# A nanobody against a PIN domain nuclease

A surface crowded with both kinds of charge poses an awkward chemical problem. Each polar group that a binder covers gives up water and needs a new partner, and a side chain that attracts one neighbor may repel the next. This site, on a PIN domain nuclease from *Rhodopirellula bahusiensis*, mixed lysines and arginines with acids and a few nonpolar patches.

The target sequence was: MQVLCDTNILVRLANPGDPKHDLTLNALARLSKDGHKRVLVPQCLYEYHVVVTRPVQDNGLGLSGTRAIADIDQLIAINHLMDDEPGIFQKWKSTVGQFKVIGKQAHDARLVAAMDHHGLTCLLTFNDKHFKRFTHLRIVTPDDVVNGGLSGKEK

The starting nanobody was: QVQLVETGGGLVQAGGSLRLSCAASGRSISDYDMAWFRQAPGTEREFVALITWKGTTSYADSVKGRFVISRDNDKNMAYLQMNSLKSEDTAIYYCGAIDDDPYDDDTGHYDKIYWGQGTQVTVSS

Co-folded model of the target and the binder:
């Protein structure tokens, strides 16, 4: 199964000192062991760059832009990038209207629109509560994956 | 916002045991991941143990098999049982509550960690 990795998964990989770093690695290792494929979309890489270059005092990792681009190159090399395509904006607009999305939740709706466009149905994220309304998607956390992989996790 | 107070630190001989407690107030910990970090003089704060709100645990390699993290949501408490203590375990231990709901933080996809004041653990040989 193709599994989209949300930004908050990627950031945990970049920071070995993060309390969720090892949990994230174990979840990704379990997905690989079970034969699942890791997928990215550009939105998560744009957001990754923001987080990892943000100053440490502002809840970022303080990395240089050069290092952040090197990280992104590595992420693209080991994962499957599904690039932006015409039509994602219209799916986003429809999603926002259908689910009455407001405020910052519009960013989550953009991710859902990209998933729907590419035929992706499974999202790996720590923010599963943000995606409850999108009941057509299978939302899993690293906690879920390490305890049971994707088996037994139904919508 | 959640406030955390650590207790149970002290002086203990190598090979001994100690149990740290983290009392939360202001908010229930049932929606938080709970973690312990430690900091020795001249070093950076380092991860020790995690227990997620779903009950999954994770440990730093240096403490695996010796430390046990637990939580009691009804008492609004988290705990760190430390066994087979070594001199290198000497540090200030901090409890952290990890809020993964970005609506409170305005950052979107980032955790915010609420820290306690810390409690000193000293392991003598």

All structures and binding effects here were inferred by computation, not observed. Numbering runs sequentially along each chain, without an antibody scheme. A script chose the replacements, always in the nanobody, and each mutant was built on and compared with the baseline, the best design up to then.

## CDR2 and the neighboring loops

The first mutant had tyrosine in place of Thr56 in CDR2 and serine in place of Gly108 in CDR3. Thr56 had hydrogen-bonded to target Asp143 and Asn147, while Gly108 had no lasting partner. Against the target, this mutant was predicted to perform worse than the baseline. The tyrosine lay against target Leu23, Asp143 and Val146, and the serine grazed target Val51. The added packing may not have repaid the lost hydrogen bonds.

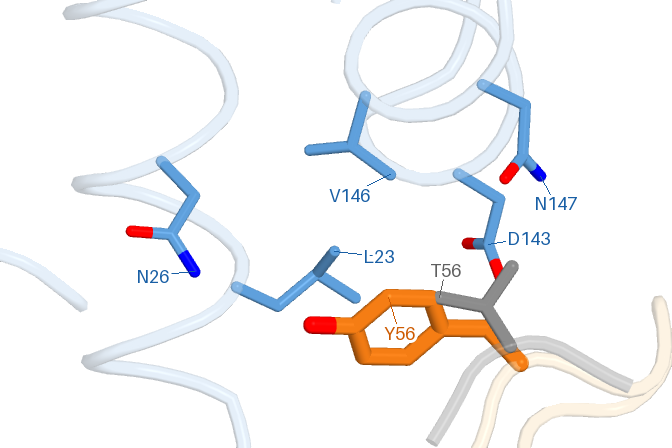
Tyrosine in place of Thr56 near target Leu23, Asp143, Val146 and Asn147, with the old side chain gray, the new one orange and target residues blue. Here and below, any dashes link polar atoms that lie close in one sampled model; the text follows the consensus of the predictions, so the two can differ.

Next came asparagine in place of Asp101, a CDR3 residue that only brushed target His130. In the model, this mutant behaved as a binder roughly equivalent to the baseline. The amide settled against His130, and the nanobody's Asp100 paired with target Arg12 and Lys20, but its Asp111 came close to the like-charged target Asp18. Those effects may have canceled, and the baseline stayed.

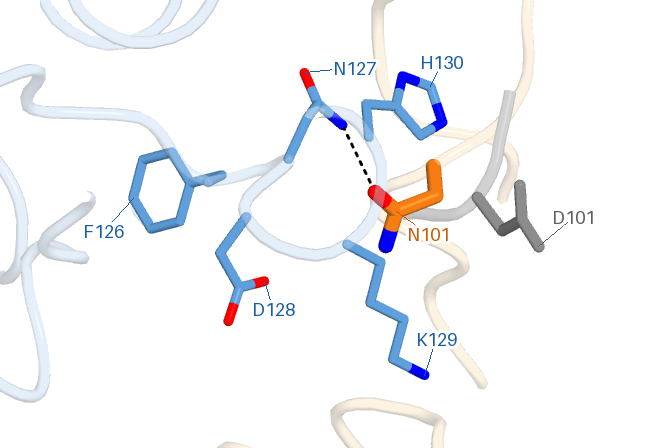
Asparagine in place of Asp101, beside target Asn127, Lys129 and His130.

Glutamate then went in place of Thr56, Tyr59 and Asp101 together. Thr56 had its hydrogen bonds, while Tyr59 in CDR2 and Asp101 lightly touched target Asp22 and His130, respectively. All told, this mutant was predicted to bind far more weakly. No reliable pose emerged, although placing acids near target Asp143 and Asp22 plausibly caused repulsion.

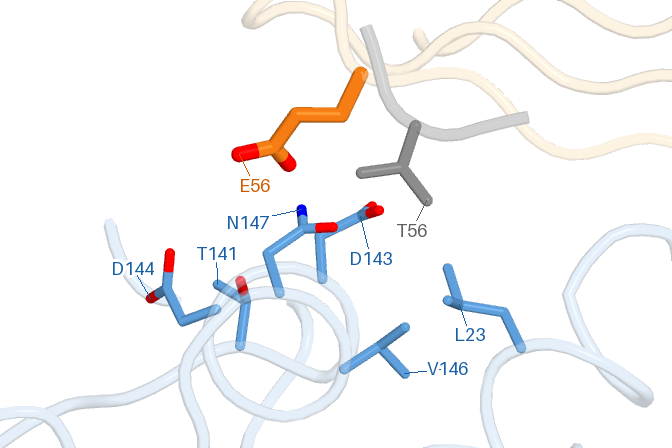
Glutamate in place of Thr56, near target Asp143, Asp144 and Asn147.

Another mutant carried leucine in place of Asp33 in CDR1 and arginine in place of Tyr59. Asp33 had formed a salt bridge with target Lys20, and Tyr59 had skimmed target Asp22. Computed binding strength seemed lower than for the baseline. The pose was uncertain, but leucine could not have paired with the lysine's charge, which may have mattered.

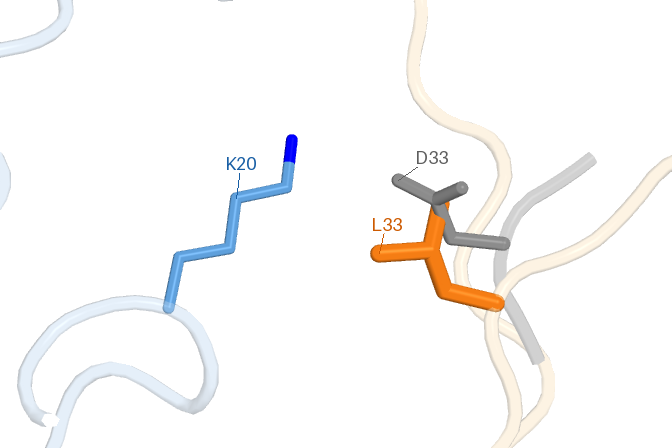
Leucine in place of Asp33, beside target Lys20.

Isoleucine in place of both Thr52 and Thr56 came with arginine in place of Tyr110. The CDR2 threonines had hydrogen-bonded to target Asp143, and the CDR3 tyrosine had rested on target Val51. Predicted affinity went down sharply, and the model could not place the nanobody with confidence. Isoleucine branches like threonine but lacks its hydroxyl, so Asp143 may have been left unsatisfied, though the arginine could also have contributed.

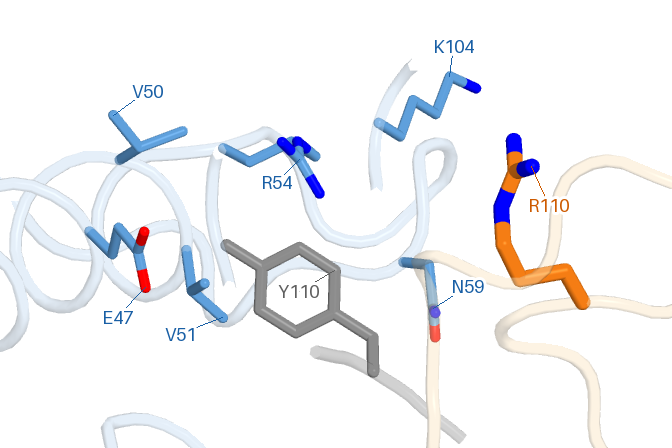
Arginine in place of Tyr110, laid onto the earlier pose near target Val51, Arg54 and Asn59.

## The edge around target Lys129

Tyrosine was tried in place of Trp53, a CDR2 residue in glancing contact with target Asp128. With this replacement made, the nanobody was expected to grip more tightly than the baseline. The new hydroxyl hydrogen-bonded to Asp128 and the ring lay against target Lys129, while the nanobody's Asp100 gained a salt bridge to target Lys20. A smaller ring with a polar tip apparently suited this charged edge. The mutant became the baseline.

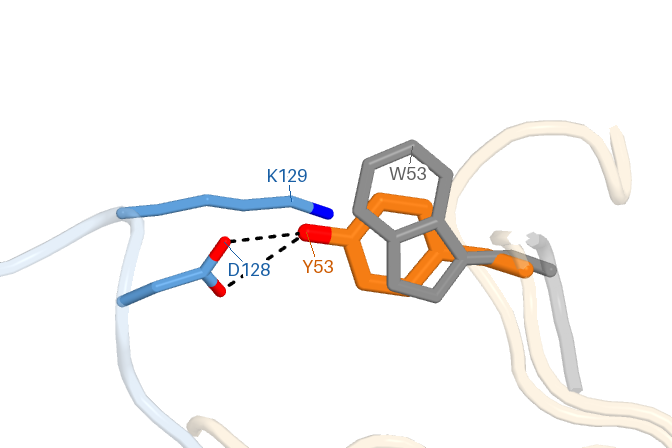
Tyrosine in place of Trp53, beside target Asp128 and Lys129.

Asparagine in place of Asp101 returned, now with valine in place of Pro102. In this baseline Asp101 hydrogen-bonded to target His130, and the proline had no stable contact. Against the target, the mutant was predicted to perform better than the baseline. Asn101 nestled against target Lys129 and His130, hydrogen-bonding to the backbone of the former and, through its own backbone, to the latter. Val102 scarcely reached His130. Since asparagine alone had been neutral on the earlier baseline, removing the rigid proline may have let the loop settle. Both replacements were kept.

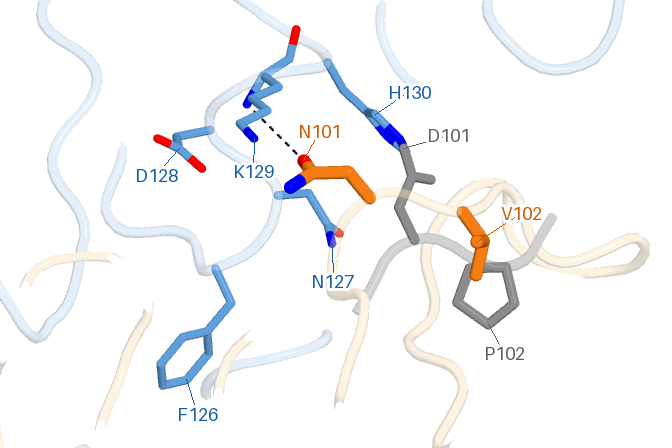
Asparagine in place of Asp101 and valine in place of Pro102, near target Asn127, Lys129 and His130.

## Along CDR3 and its flanks

The following mutant combined lysine in place of Leu50, threonine in place of Tyr103 and asparagine in place of Tyr110. Leu50, in CDR2, had leaned on target Lys20. Tyr103 had touched target Lys104, Gln105 and His130 and hydrogen-bonded to target Asp108, while Tyr110 had bonded to target Asn59. In the model, this mutant behaved as a severely compromised binder, with no trustworthy pose. Losing the rings and setting lysine beside lysine were both plausible causes.

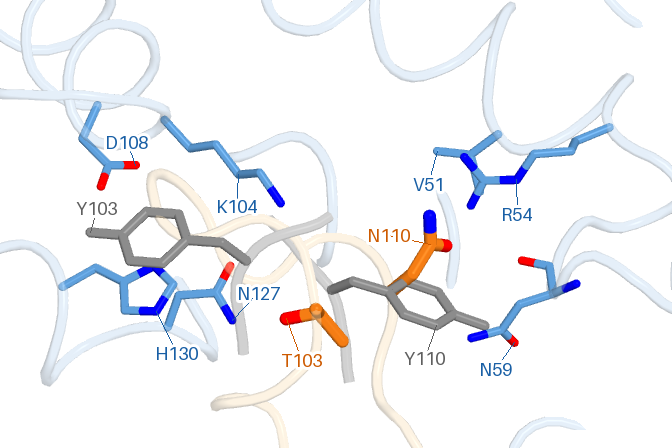
Threonine in place of Tyr103 and asparagine in place of Tyr110, laid onto the earlier pose near target Asn59, Lys104, Asp108 and His130.

Then came arginine in place of Gly55 and phenylalanine in place of His109. The CDR2 glycine had no regular partner, and the histidine had grazed target Asn8, Glu47 and Asn127. All told, the mutant was predicted to bind about as well as the baseline, which stayed. Arg55 found no partner either. Phe109 rested on Glu47, but the nanobody's Asn101 and Tyr110 lost hydrogen bonds, perhaps offsetting that contact.

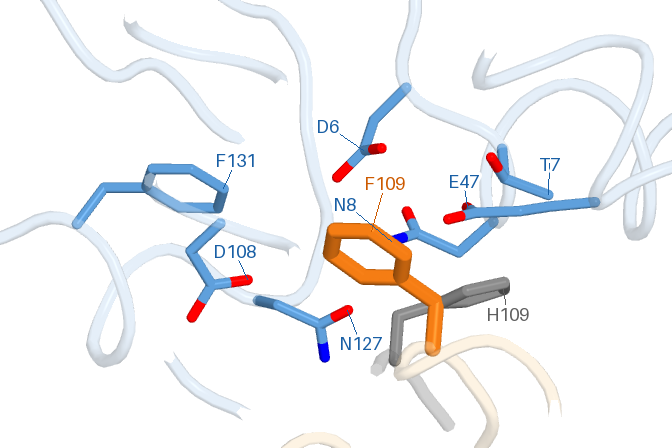
Phenylalanine in place of His109, near target Asn8, Glu47 and Asn127.

Isoleucine in place of Val102 was joined by tyrosine in place of Thr107 and glycine in place of Asp111. The valine had brushed target His130, and the threonine had touched target Glu47 and Val50. The aspartate had a salt bridge to target Arg12 and a backbone hydrogen bond to target Asn59. Computed binding strength seemed higher than for the baseline.

Tyr107 lay against target Glu47 and His107 and hydrogen-bonded to target Arg110, while Ile102 remained peripheral. Gly111 kept the backbone bond, and the nanobody's Tyr110 gained packing on target Val11 and Arg12. The longer reach of Tyr107 may have helped, as may the removal of an acid that had sometimes approached target Asp18. Neither was tested alone, and all three replacements were carried forward.

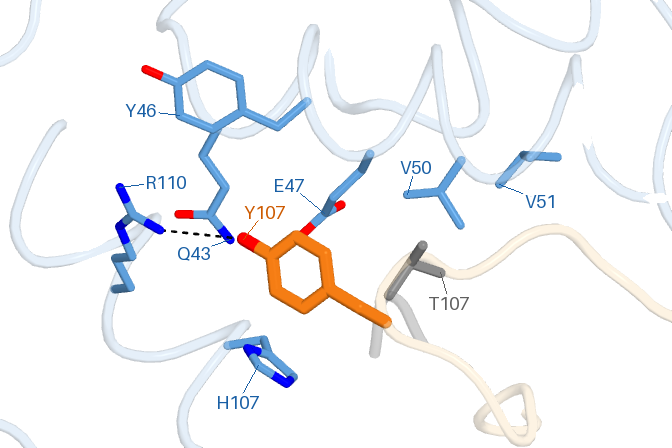
Tyrosine in place of Thr107, near target Glu47, Val50, His107 and Arg110.

## The contacts with target Arg12, Lys20 and His130

Threonine in place of Asp100 was paired with histidine in place of Tyr107. Asp100 had bridged target Arg12 and Lys20 and touched target Phe126, and Tyr107 had the contacts just described. Predicted affinity went down. Thr100 hydrogen-bonded to target Lys129 instead, and the new histidine kept the packing but lost the bond to target Arg110. The nanobody's Asn101 also lost hydrogen bonds. The missing salt bridges probably contributed.

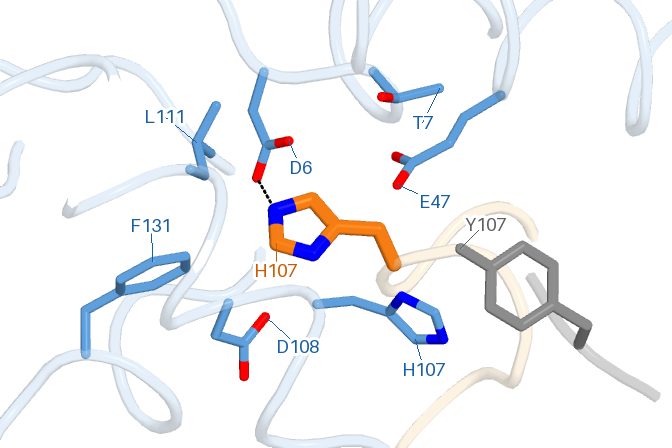
Histidine in place of Tyr107 near target Glu47, His107 and Asp108, with the old binder laid onto the new pose.

A further mutant had isoleucine in place of Asp100, valine in place of Asn101 and tyrosine in place of Asp104. The first two had engaged target Arg12, Lys20, Lys129 and His130, while Asp104 had paired with target Arg54 and made a backbone bond to target Lys104. Once these replacements were made, the nanobody was expected to grip far more loosely. Ile100 made only faint contacts, Val101 merely rested on His130, and Tyr104 met target Asp6 and Glu47 instead. Stripping so many polar links probably unseated the loop.

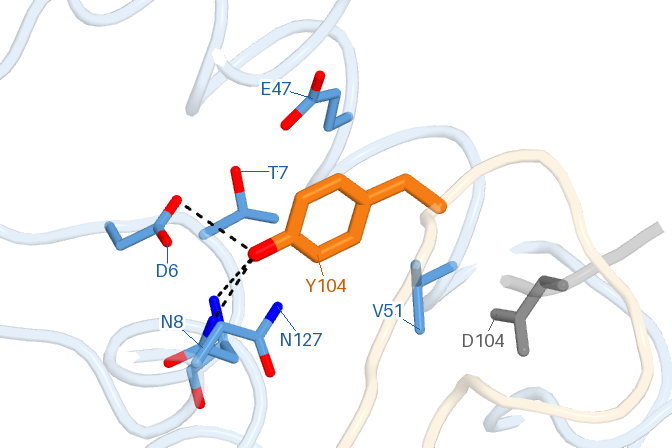
Tyrosine in place of Asp104 near target Asp6 and Glu47, with the old binder laid onto the new pose.

Next were glutamate in place of Asp33, the salt-bridge partner of target Lys20, and isoleucine in place of Asn101, which had sat against target Asn127, Lys129 and His130. Against the target, this mutant was predicted to perform far worse than the baseline. Glu33 touched Lys20 without forming the bridge, and Ile101 kept its backbone bond to His130 but lost the bond to Lys129. The longer acid and the missing amide may both have been costly.

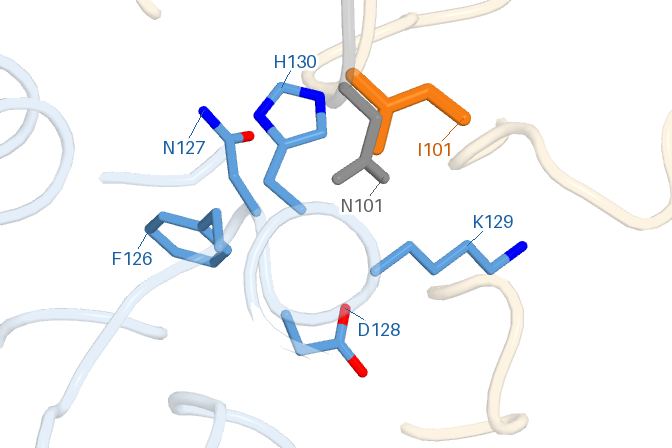
Isoleucine in place of Asn101, near target Asn127, Lys129 and His130.

## The region around target Arg54 and Lys104

Glutamine went in place of both Asp105 and Asp106, with histidine in place of Gly108. Asp105 had skimmed target Lys104, Asp106 had paired with target Arg54, and Gly108 had grazed target Glu47, Val51 and Arg54. In the model, the mutant behaved much like the baseline and was not adopted. Gln105 stayed marginal, Gln106 rested on Arg54, and the histidine hydrogen-bonded to Glu47 and touched Val51. These contacts may have balanced the lost salt bridge and the hydrogen bonds lost by the nanobody's Tyr107 and Gly111.

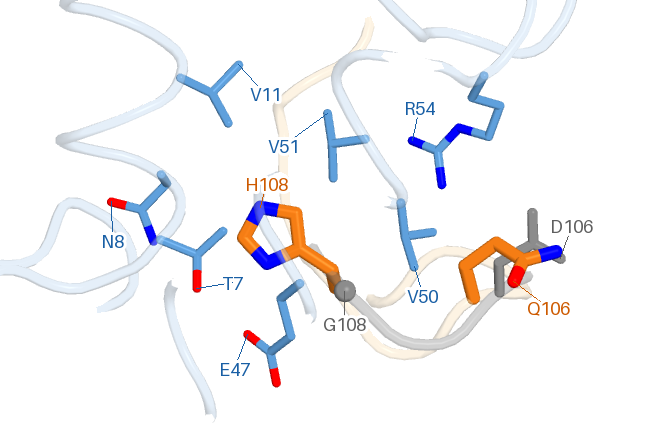
Histidine in place of Gly108 and glutamine in place of Asp106, near target Glu47, Val51 and Arg54.

Another set was glutamate in place of Asp31, methionine in place of Leu50 and arginine in place of Tyr103. Asp31, in CDR1, had paired with target Lys129, Leu50 had touched target Lys20, and Tyr103 had bonded to target Asp108 beside target Lys104. All told, the mutant was predicted to bind much more weakly. Glu31 lost the salt bridge, and Met50 shifted to target Pro19 and Leu23. Arg103 gained a salt bridge to Asp108, but rearranged contacts along CDR3 suggested a poorer overall fit.

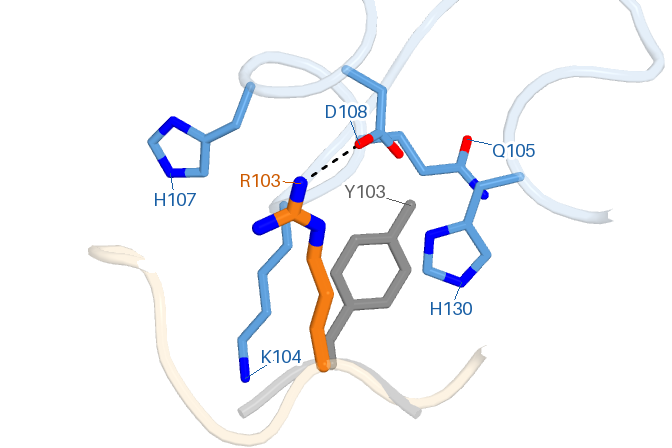
Arginine in place of Tyr103, near target Lys104, Asp108 and His130.

Leucine in place of Asp100 came with glycine in place of Asn101, at the positions that had engaged target Arg12, Lys20, Lys129 and His130. Computed binding strength seemed far lower than for the baseline. Leu100 made only glancing contacts, and Gly101 retained just its backbone bond to His130. The nanobody's salt bridges to target Arg54 also vanished, suggesting that the replaced pair helped position the rest of CDR3.

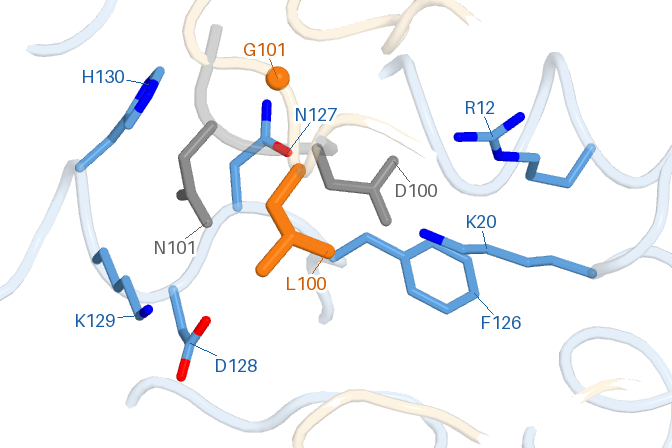
Glycine in place of Asn101 and leucine in place of Asp100, near target Arg12, Lys20, Lys129 and His130.

## The whole interface

The best design carried Tyr53, Asn101, Ile102, Tyr107 and Gly111. It was predicted to bind far better than the starting nanobody, with a confidently modeled interface.

Its sequence was: QVQLVETGGGLVQAGGSLRLSCAASGRSISDYDMAWFRQAPGTEREFVALITYKGTTSYADSVKGRFVISRDNDKNMAYLQMNSLKSEDTAIYYCGAIDDNIYDDDYGHYGKIYWGQGTQVTVSS

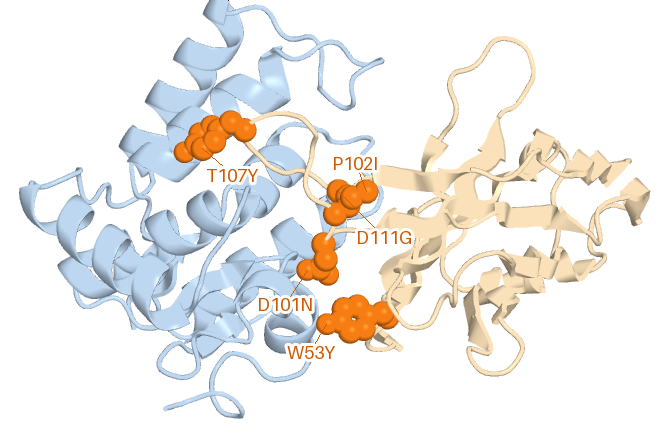
The final complex, with the target pale blue, the nanobody pale orange and side chains that differ from the start as orange spheres.

The predictions favored short acids facing the target's basic residues: Asp31 for Lys129, Asp33 for Lys20, and Asp100 for Arg12 and Lys20. They favored Thr52 and Thr56 beside target Asp143, and a small amide at nanobody position 101, followed by a branched nonpolar residue instead of proline. Tyrosines at nanobody positions 53, 103, 107 and 110 combined packing with hydrogen bonds. The nanobody's Lys54, paired with target Asp128 and Asp144, and its Phe37, Phe47, Ile98 and Ile113 around target Pro19 also carried the interface, but were never varied.

The predictions argued against lengthening those acids, trading the polar anchors for hydrocarbon, or adding acid near target Asp143. Most of these judgments rested on combined replacements, so they were firmer as a pattern than at any single position.